Designing a minibinder against an Actinomycetes histidine kinase

The target is a histidine kinase from Actinomycetes, possibly just one domain of it: MLEARAAIRGLRPPVLDDLGLAGGLASLARSIPQIDLEVELDDTRLPEHIELALYRIAQECLQNVVKHANAKTARLCFSVDGGTARLEIADDGIGFNTSEQPLGGDEMGGYGLLSMAERAELVGGQLHIRSRAGSGTTVTATIPLTTR

The starting binder has 93 residues: MSEEERKREERKRLAREIRALQREIARLERKLGVPSRARIVPRHGGQSLPIYRGGGDHSETERVRRFQKLDPKDVDFAVRILRLFARELRAAL

Predicted complex (target, then binder):
């Protein structure tokens, strides 16, 4: 028990312990100085594994925006409503056509998209990606918080 | 001291702390030369919390007036976010 908690804590960014997911997302958002980023952050605390999963999804999304989207603006929204946690990251970058290269294409790092979907599924949620070439990309993670 | 009086004094204290943090953040950003372009709006209980960038100096009275209608608990999260920003900027120096 104590050893497992210590290992999990070693992988968890310290800001999540203090300010939860909202603090972690605020820190990630400030690390990207070259993009006009609109950020809305609910201060609701979530179970540790869910906070960490959403943090890592956001981190990957923001890395993709920086590395691949050629975007000038982006939006990040975290909210909890009706027993569902929702994380959305949208950019105005180059996008890609999901019907032609959904997860195996080169353009948006197919491994990153699959990894994010797996993270959402491991905590009982799902990932939705909407993208079209020339129209930017929106990634949405939804995690139901009610017991099943 | 009445409950309303206690809340009024706490709002004054929080307004002063927010202003002090905003000044410190601006000073640190000038030293680092790379201010963040993120516009962060924390929410508490579904209510957006104003974290205003100072466009010019305002009297303490005006700052207190802005916060007079807010419950102190709703402002606490904004203060904690500002403390995080200042801490991260100090660590980057």
């Amino acid at each position: 028990m104590l050893e497992a908690r210590a290992a999990i804590r070693g992988l968890r960014p310290p800001v999540l312990d203090d300010l939860g997911l909202a603090g972690g997302l605020a820190s990630l958002a400030r690390s990207i100085p070259q993009i006009d980023l609109e950020v809305e952050l609910d201060d609701t605390r979530l179970p540790e594994h869910i906070e960490l999963a959403l943090y890592r999804i956001a981190q990957e999304c923001l890395q993709n925006v920086v590395k691949h989207a050629n975007a000038k603006t982006a939006r990040l929204c975290f909210s909890v409503d009706g027993g569902t946690a929702r994380l959305e990251i949208a950019d105005d970058g180059i996008g890609f056509n999901t019907s032609e290269q959904p997860l195996g294409g080169d353009e948006m790092g197919g491994y990153g998209l699959l990894s994010m979907a797996e993270r959402a599924e491991l905590v009982g949620g799902q990932l939705h990606i909407r993208s079209r070439a020339g129209s930017g990309t929106t990634v949405t993670a939804t995690i139901p918080l009610t017991t099943r | 001291m009445s409950e309303e009086e206690r809340k009024r004094e706490e709002r004054k204290r929080l307004a002063r702390e927010i202003r002090a943090l905003q000044r410190e953040i601006a000073r640190l950003e000038r030293k680092l030369g790379v201010p963040s372009r993120a516009r962060i709006v924390p929410r508490h209980g579904g209510q957006s919390l104003p974290i205003y960038r100072g466009g010019g100096d305002h009297s303490e009275t005006e700052r207190v007036r802005r916060f007079q209608k807010l419950d102190p608990k709703d402002v606490d999260f904004a203060v904690r976010i500002l403390r995080l920003f200042a801490r991260e900027l100090r660590a980057a120096l």

The site on the target has a helical part, running from V15 to R30, and a strand from D36 to D42, with a loop between them and D43 just beyond. The binder sets its first strand alongside the target's strand and its third helix against the helical part. Each variant is compared with the baseline, the best design up to that point. All structures and outcomes here are computed, from scoring the interfaces of predicted complexes, and none is measured.

1. What does R39→M do in the binder's first strand? The variant ranks far worse and is dropped. R39 makes backbone hydrogen bonds with the target's L37 and V39, but with methionine the complex cannot be modelled reliably. Methionine has the same backbone groups, so those bonds do not explain the result. One possibility is that a positive side chain suits the neighborhood of the target's acidic E38.

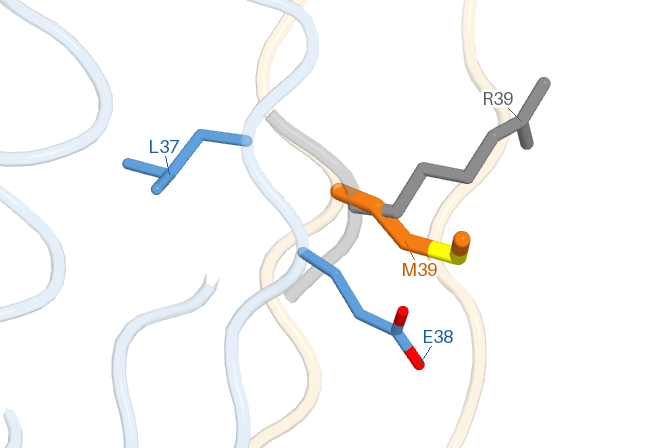
R39→M near the target's L37 and E38, with the old side chain in gray, the new one in orange and target residues in blue. Each close-up shows one of several predicted models, with close polar atoms joined by dashes; a bond that most other predictions lack is treated as absent in the text.

2. How does E88→S fare in the third helix? The calculation disfavors it, so E88 stays. The glutamate hydrogen-bonds to the target's S27, while the serine variant has no dependable placement on the target. Serine is polar too, but it may be too short to bridge the same gap.

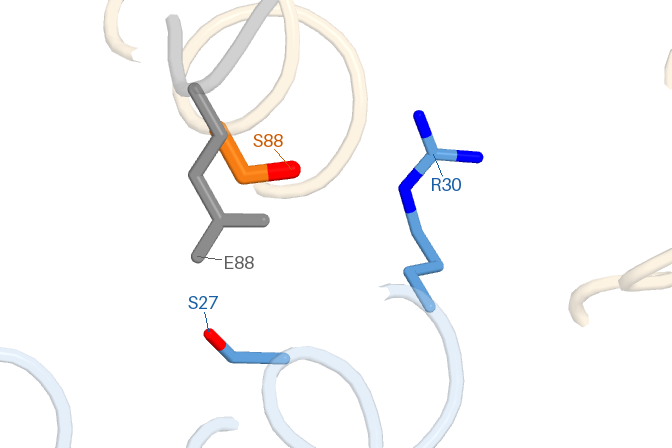
E88→S overlaid on the earlier design's pose, with the target's S27 and R30.

3. What about F67→E, in the second helix? This ranks far better and becomes the baseline. Neither side chain makes lasting contact with the target. Elsewhere, the binder's R37 gains a backbone hydrogen bond to the target's L37, and I40 and R43 meet the target's L41 and S79. Some contacts with the target's D43 and D18 are lost. The benefit seems indirect, perhaps through how the binder folds or sits, and the contacts leave its size unexplained.

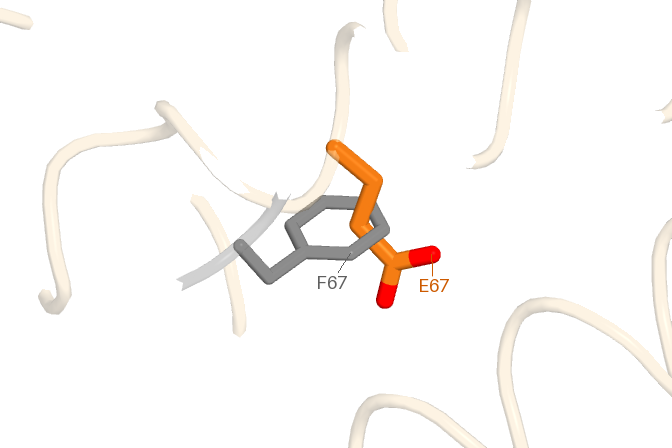
F67→E, with the old binder overlaid on the new pose and no target residue close enough to draw.

4. What happens with I40→L, in the first strand? It is strongly disfavored, and the baseline keeps isoleucine. I40 rests against the target's A26, V39 and L41, a hydrophobic patch where helix meets strand. With leucine, the predicted arrangement becomes uncertain. The two are isomers, so shape is the likely issue: isoleucine branches at the β-carbon, which suits strands and may fit this patch more closely.

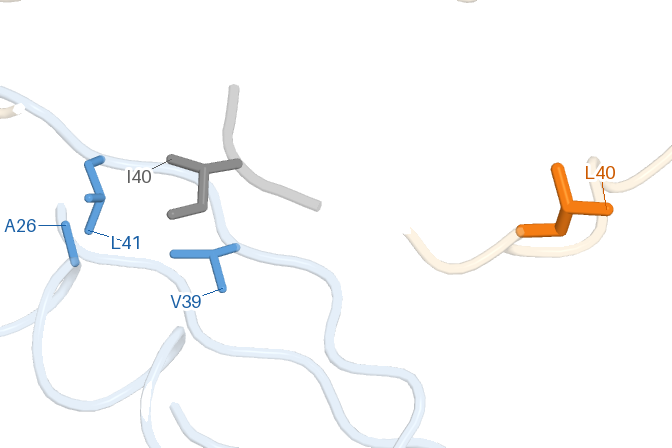
I40→L superimposed on the earlier design's pose, beside the target's A26, V39 and L41.

5. How does the third helix respond to F77→V? The variant ranks much worse and is set aside. The binder's F77 lies against the target's A22, L41 and D43, and the valine version yields no trustworthy model of the complex. Valine's β-branching is awkward in a helix, which could matter here. This result alone cannot show that the ring is needed.

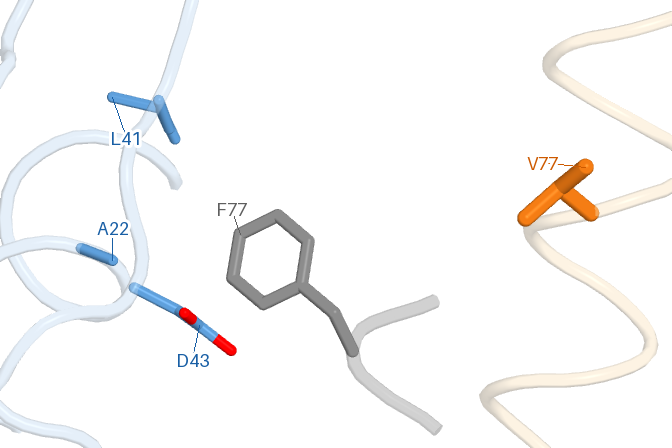
F77→V placed on the earlier design's pose, with the target's A22, L41 and D43.

6. What comes of P42→V, in the first strand? The calculation favors it, and it is carried forward. Proline only grazes the target's L41, whereas valine sits against the target's D43. The binder's R37 also meets the target's Q34, and R80 regains a hydrogen bond to the backbone of D18, though contacts with the target's A29, S79 and L41 fade. Proline restricts the backbone and lacks an amide hydrogen, so replacing it plausibly lets the strand settle more naturally.

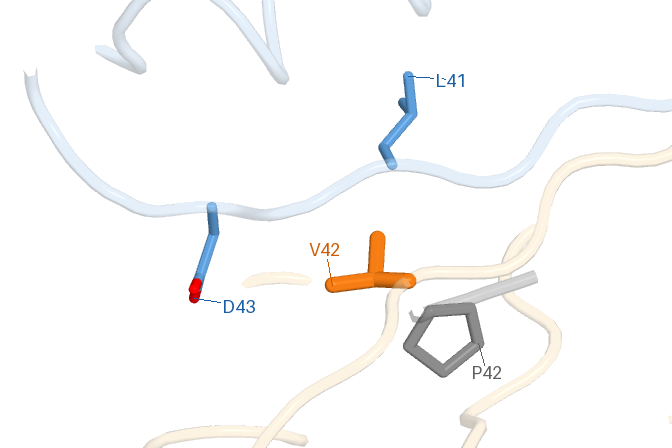
P42→V beside the target's L41 and D43.

7. Does K31→E, in the first helix, matter? The ranking is essentially unchanged, and K31 remains. Neither lysine nor glutamate keeps in contact with the target, which probably explains why even a charge reversal goes unnoticed.

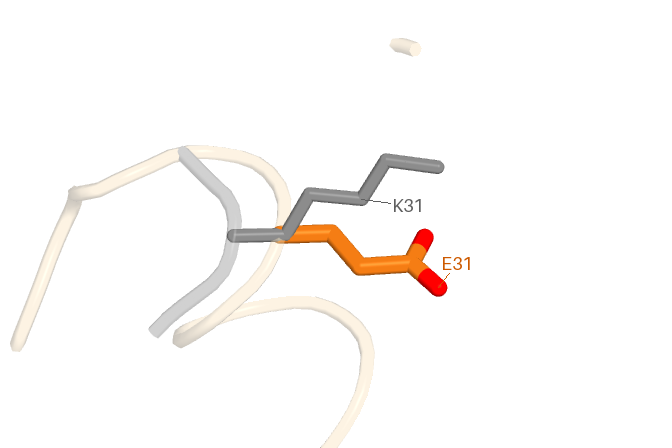
K31→E, with no target residue near enough to show.

8. What does V42→L do to the first strand? It ranks about level with the baseline, which keeps valine. Leucine retains the contact with the target's D43 and also reaches D42, to no evident benefit. That fits the idea that the earlier gain here owes more to removing proline than to the exact replacement.

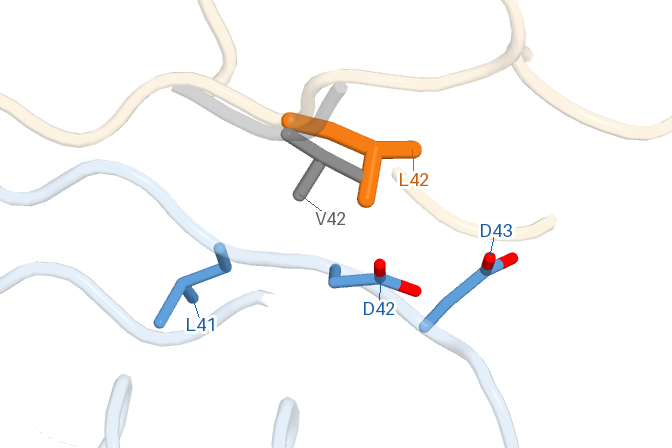
V42→L with the target's L41, D42 and D43.

9. How does L84→M play out in the third helix? The calculation has no real preference, so leucine stays. In the baseline, L84 leans on the target's L19, and the longer, more flexible methionine also reaches V15 and S27. Either hydrophobic side chain appears to cover this part of the target adequately.

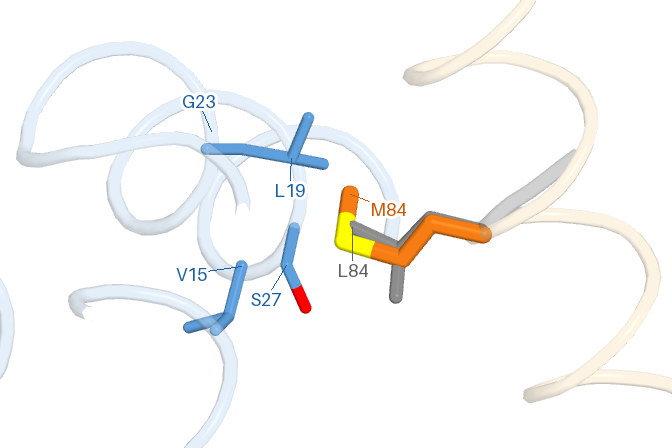
L84→M among the target's V15, L19, G23 and S27.

10. What is the effect of A38→L, in the first strand? It ranks worse and is not kept. Alanine only brushes the target's A29, R30 and L37, while leucine presses against these and V39. However, the binder's S36 loses its hydrogen bond to the backbone of the target's R30, and both S36 and Y52 stop resting against that arginine. The added bulk seems to gain its contacts at the neighbors' expense.

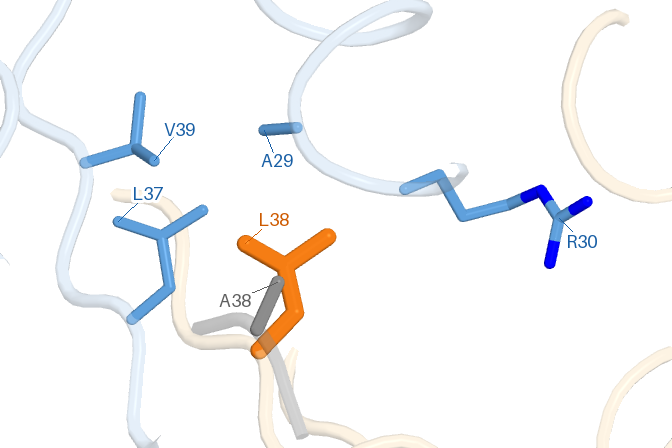
A38→L facing the target's A29, R30, L37 and V39.

11. Where does I81→V, in the third helix, leave the design? It ranks about where it did, and isoleucine is retained. I81 sits against the target's A26, while valine, a carbon smaller, only skims A26 and L19. This contact apparently has some slack.

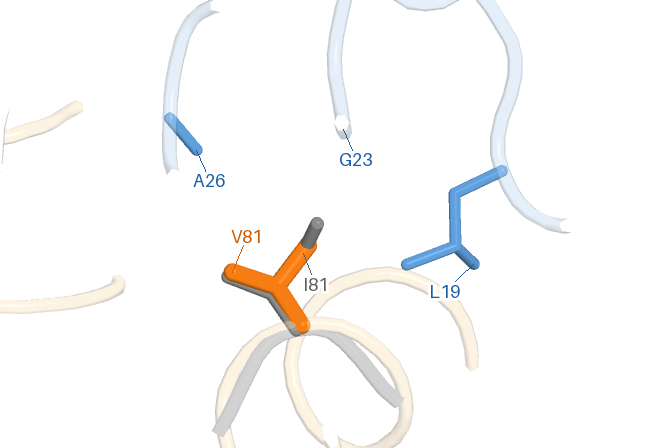
I81→V near the target's L19, G23 and A26.

12. And A38→K, in the first strand? This is disfavored by the calculation, so alanine stays. Lysine turns alanine's light touch into fuller contact with the target's A29, I32 and L37, and hydrogen-bonds to the backbone of I32. Yet the binder's S36 again loses its hold on the target's R30, and R37 slips away from the target's Q34. Since leucine and lysine differ in chemistry but disturb the same loop, size is the likely problem.

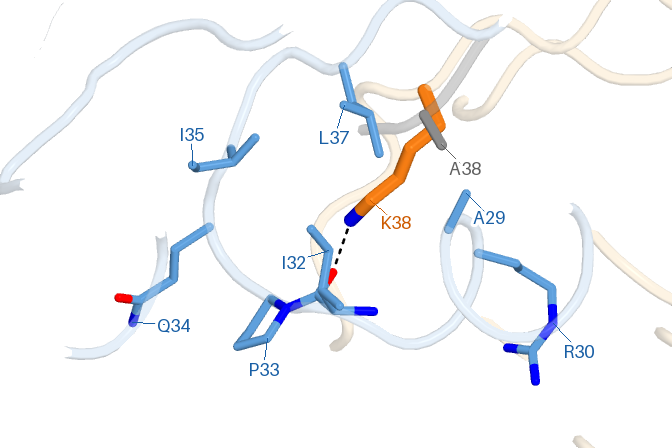
A38→K with the target's A29, R30 and L37 and the loop from I32 to I35.

13. What follows from D74→L, in the third helix? The variant is favored and becomes the baseline. The binder's D74 sits close to the target's D43, putting like charges together, while leucine makes no persistent target contact. The gain therefore probably comes from relieving repulsion. The binder's H44 now rests against D43, and R37 hydrogen-bonds to the backbone of the target's Q34, although R39 and I40 lose close packing with the target's E38 and L41, respectively.

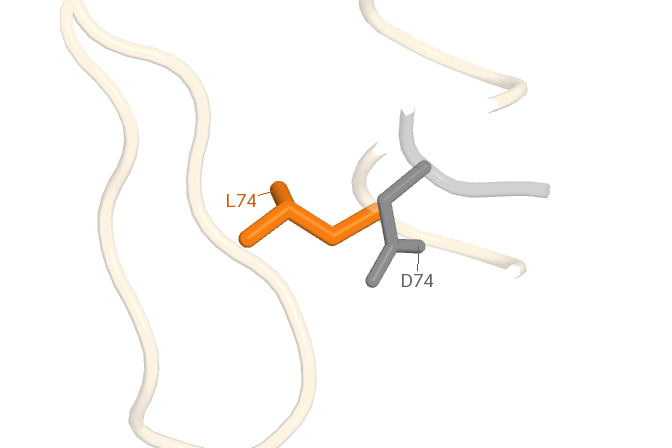
D74→L, with no target residue within drawing range.

14. How does E88→Q compare, in the third helix? It ranks much the same, and glutamate is kept. E88 hydrogen-bonds to the target's S27 and forms a salt bridge with R30, whereas glutamine hydrogen-bonds to both. The salt bridge from the binder's R39 to the target's E38 also disappears. Taken with the serine result, this suggests that polar reach matters more than charge at position 88.

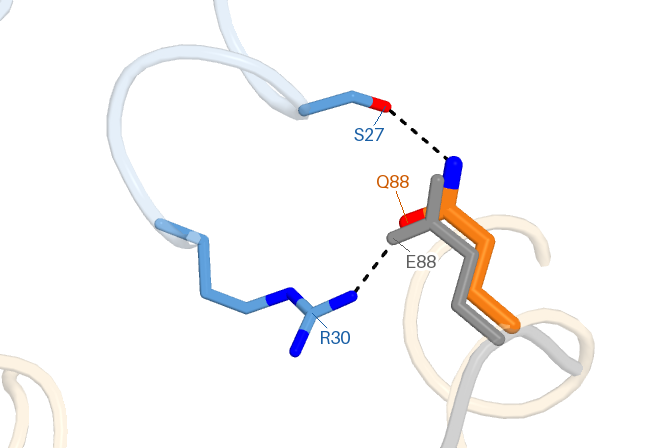
E88→Q next to the target's S27 and R30.

15. What does F77→L bring to the third helix? The ranking hardly moves, and the baseline is unchanged. Leucine keeps phenylalanine's contact with the target's D43 but gives up A22. The binder's I81 picks up the target's G23, while L84 loses the target's V15 and R37 loses its hydrogen bond to Q34. In this baseline, the aromatic ring seems dispensable.

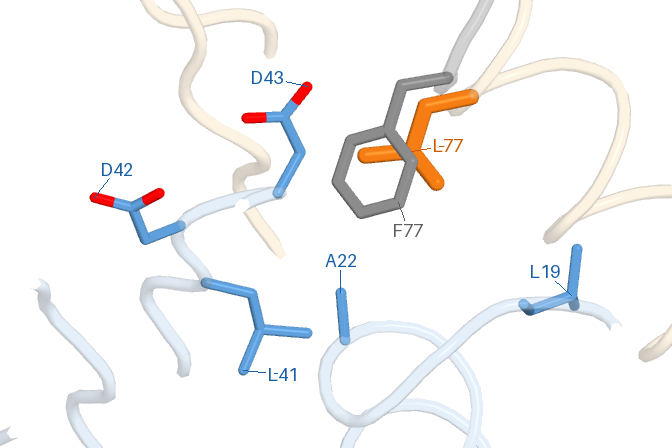
F77→L with the target's L19, A22, L41, D42 and D43.

16. How does R37→K fare in the loop before the first strand? It is neither favored nor disfavored, so arginine stays. R37 lies along the target's Q34, I35 and D36, forms a salt bridge with D36, and hydrogen-bonds to the backbones of Q34 and L37. Lysine keeps only the packing against I35 and D36. The contacts do not explain why losing so much costs so little.

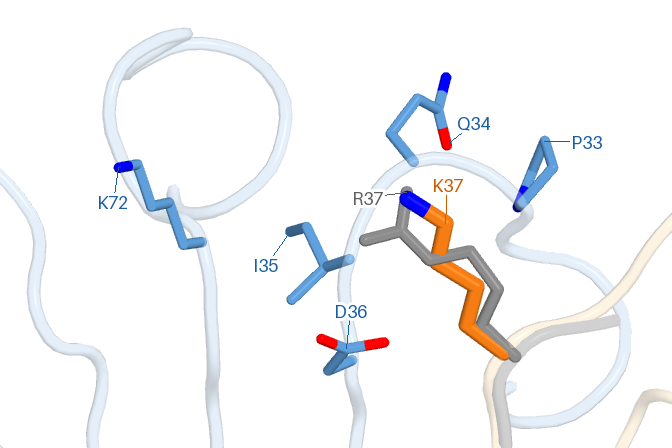
R37→K beside the target's P33, Q34, I35, D36 and K72.

17. What does the calculation make of F77→A, in the third helix? The variant ranks on a par with the baseline, and F77 is retained. Like leucine, alanine touches the target's D43 and loses A22. Lost bulk alone is thus a poor explanation for the valine result. Leucine and alanine both suit helices better than valine does, but valine was tried before P42→V/D74→L, so the background may also matter.

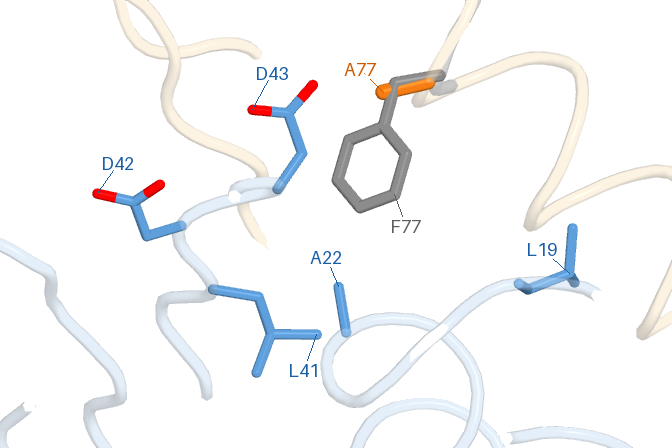
F77→A with the target's L19, A22, L41, D42 and D43.

The best design overall carries P42→V/F67→E/D74→L. It ranks far better than the start, and its interface is predicted with confidence. Its sequence is: MSEEERKREERKRLAREIRALQREIARLERKLGVPSRARIVVRHGGQSLPIYRGGGDHSETERVRREQKLDPKLVDFAVRILRLFARELRAAL

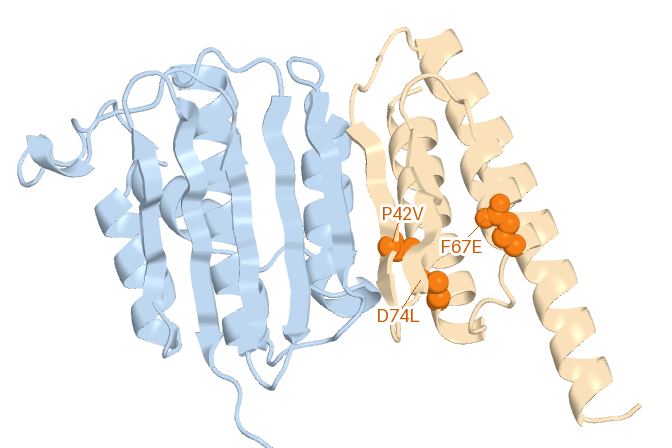
The final complex, with the target in pale blue, the binder in pale orange and side chains that differ from the start as orange spheres.

So what does this target want from a binder? The predictions favor a strand that pairs with its own, with the binder's R39, V41 and R43 making backbone hydrogen bonds along the target's L37, V39, L41 and D43. The arginines also form salt bridges with the target's E38 and E40. Along the binder's strand, the preferences are a small residue at 38, isoleucine at 40, and valine or leucine rather than proline at 42.

Against the target's helical part, the predictions favor a hydrophobic face, supplied by the binder's I81, L84 and F85, with some latitude at 81 and 84. Position 88 does best with a long polar side chain that reaches the target's S27 and R30. The binder's E29 and R80 add salt bridges to the target's R30 and D18, though neither was varied. Away from the contact surface, glutamate is strongly preferred to phenylalanine at 67.

The calculation argues against bulk at binder position 38, methionine at 39, leucine at 40, serine at 88 and a negative charge at 74, near the target's D43. Valine at 77 is also best avoided, although that position otherwise accepts a range of sizes. Extra contacts count for little in these predictions, and can cost more than they add when they displace the binder's S36 from the target's R30.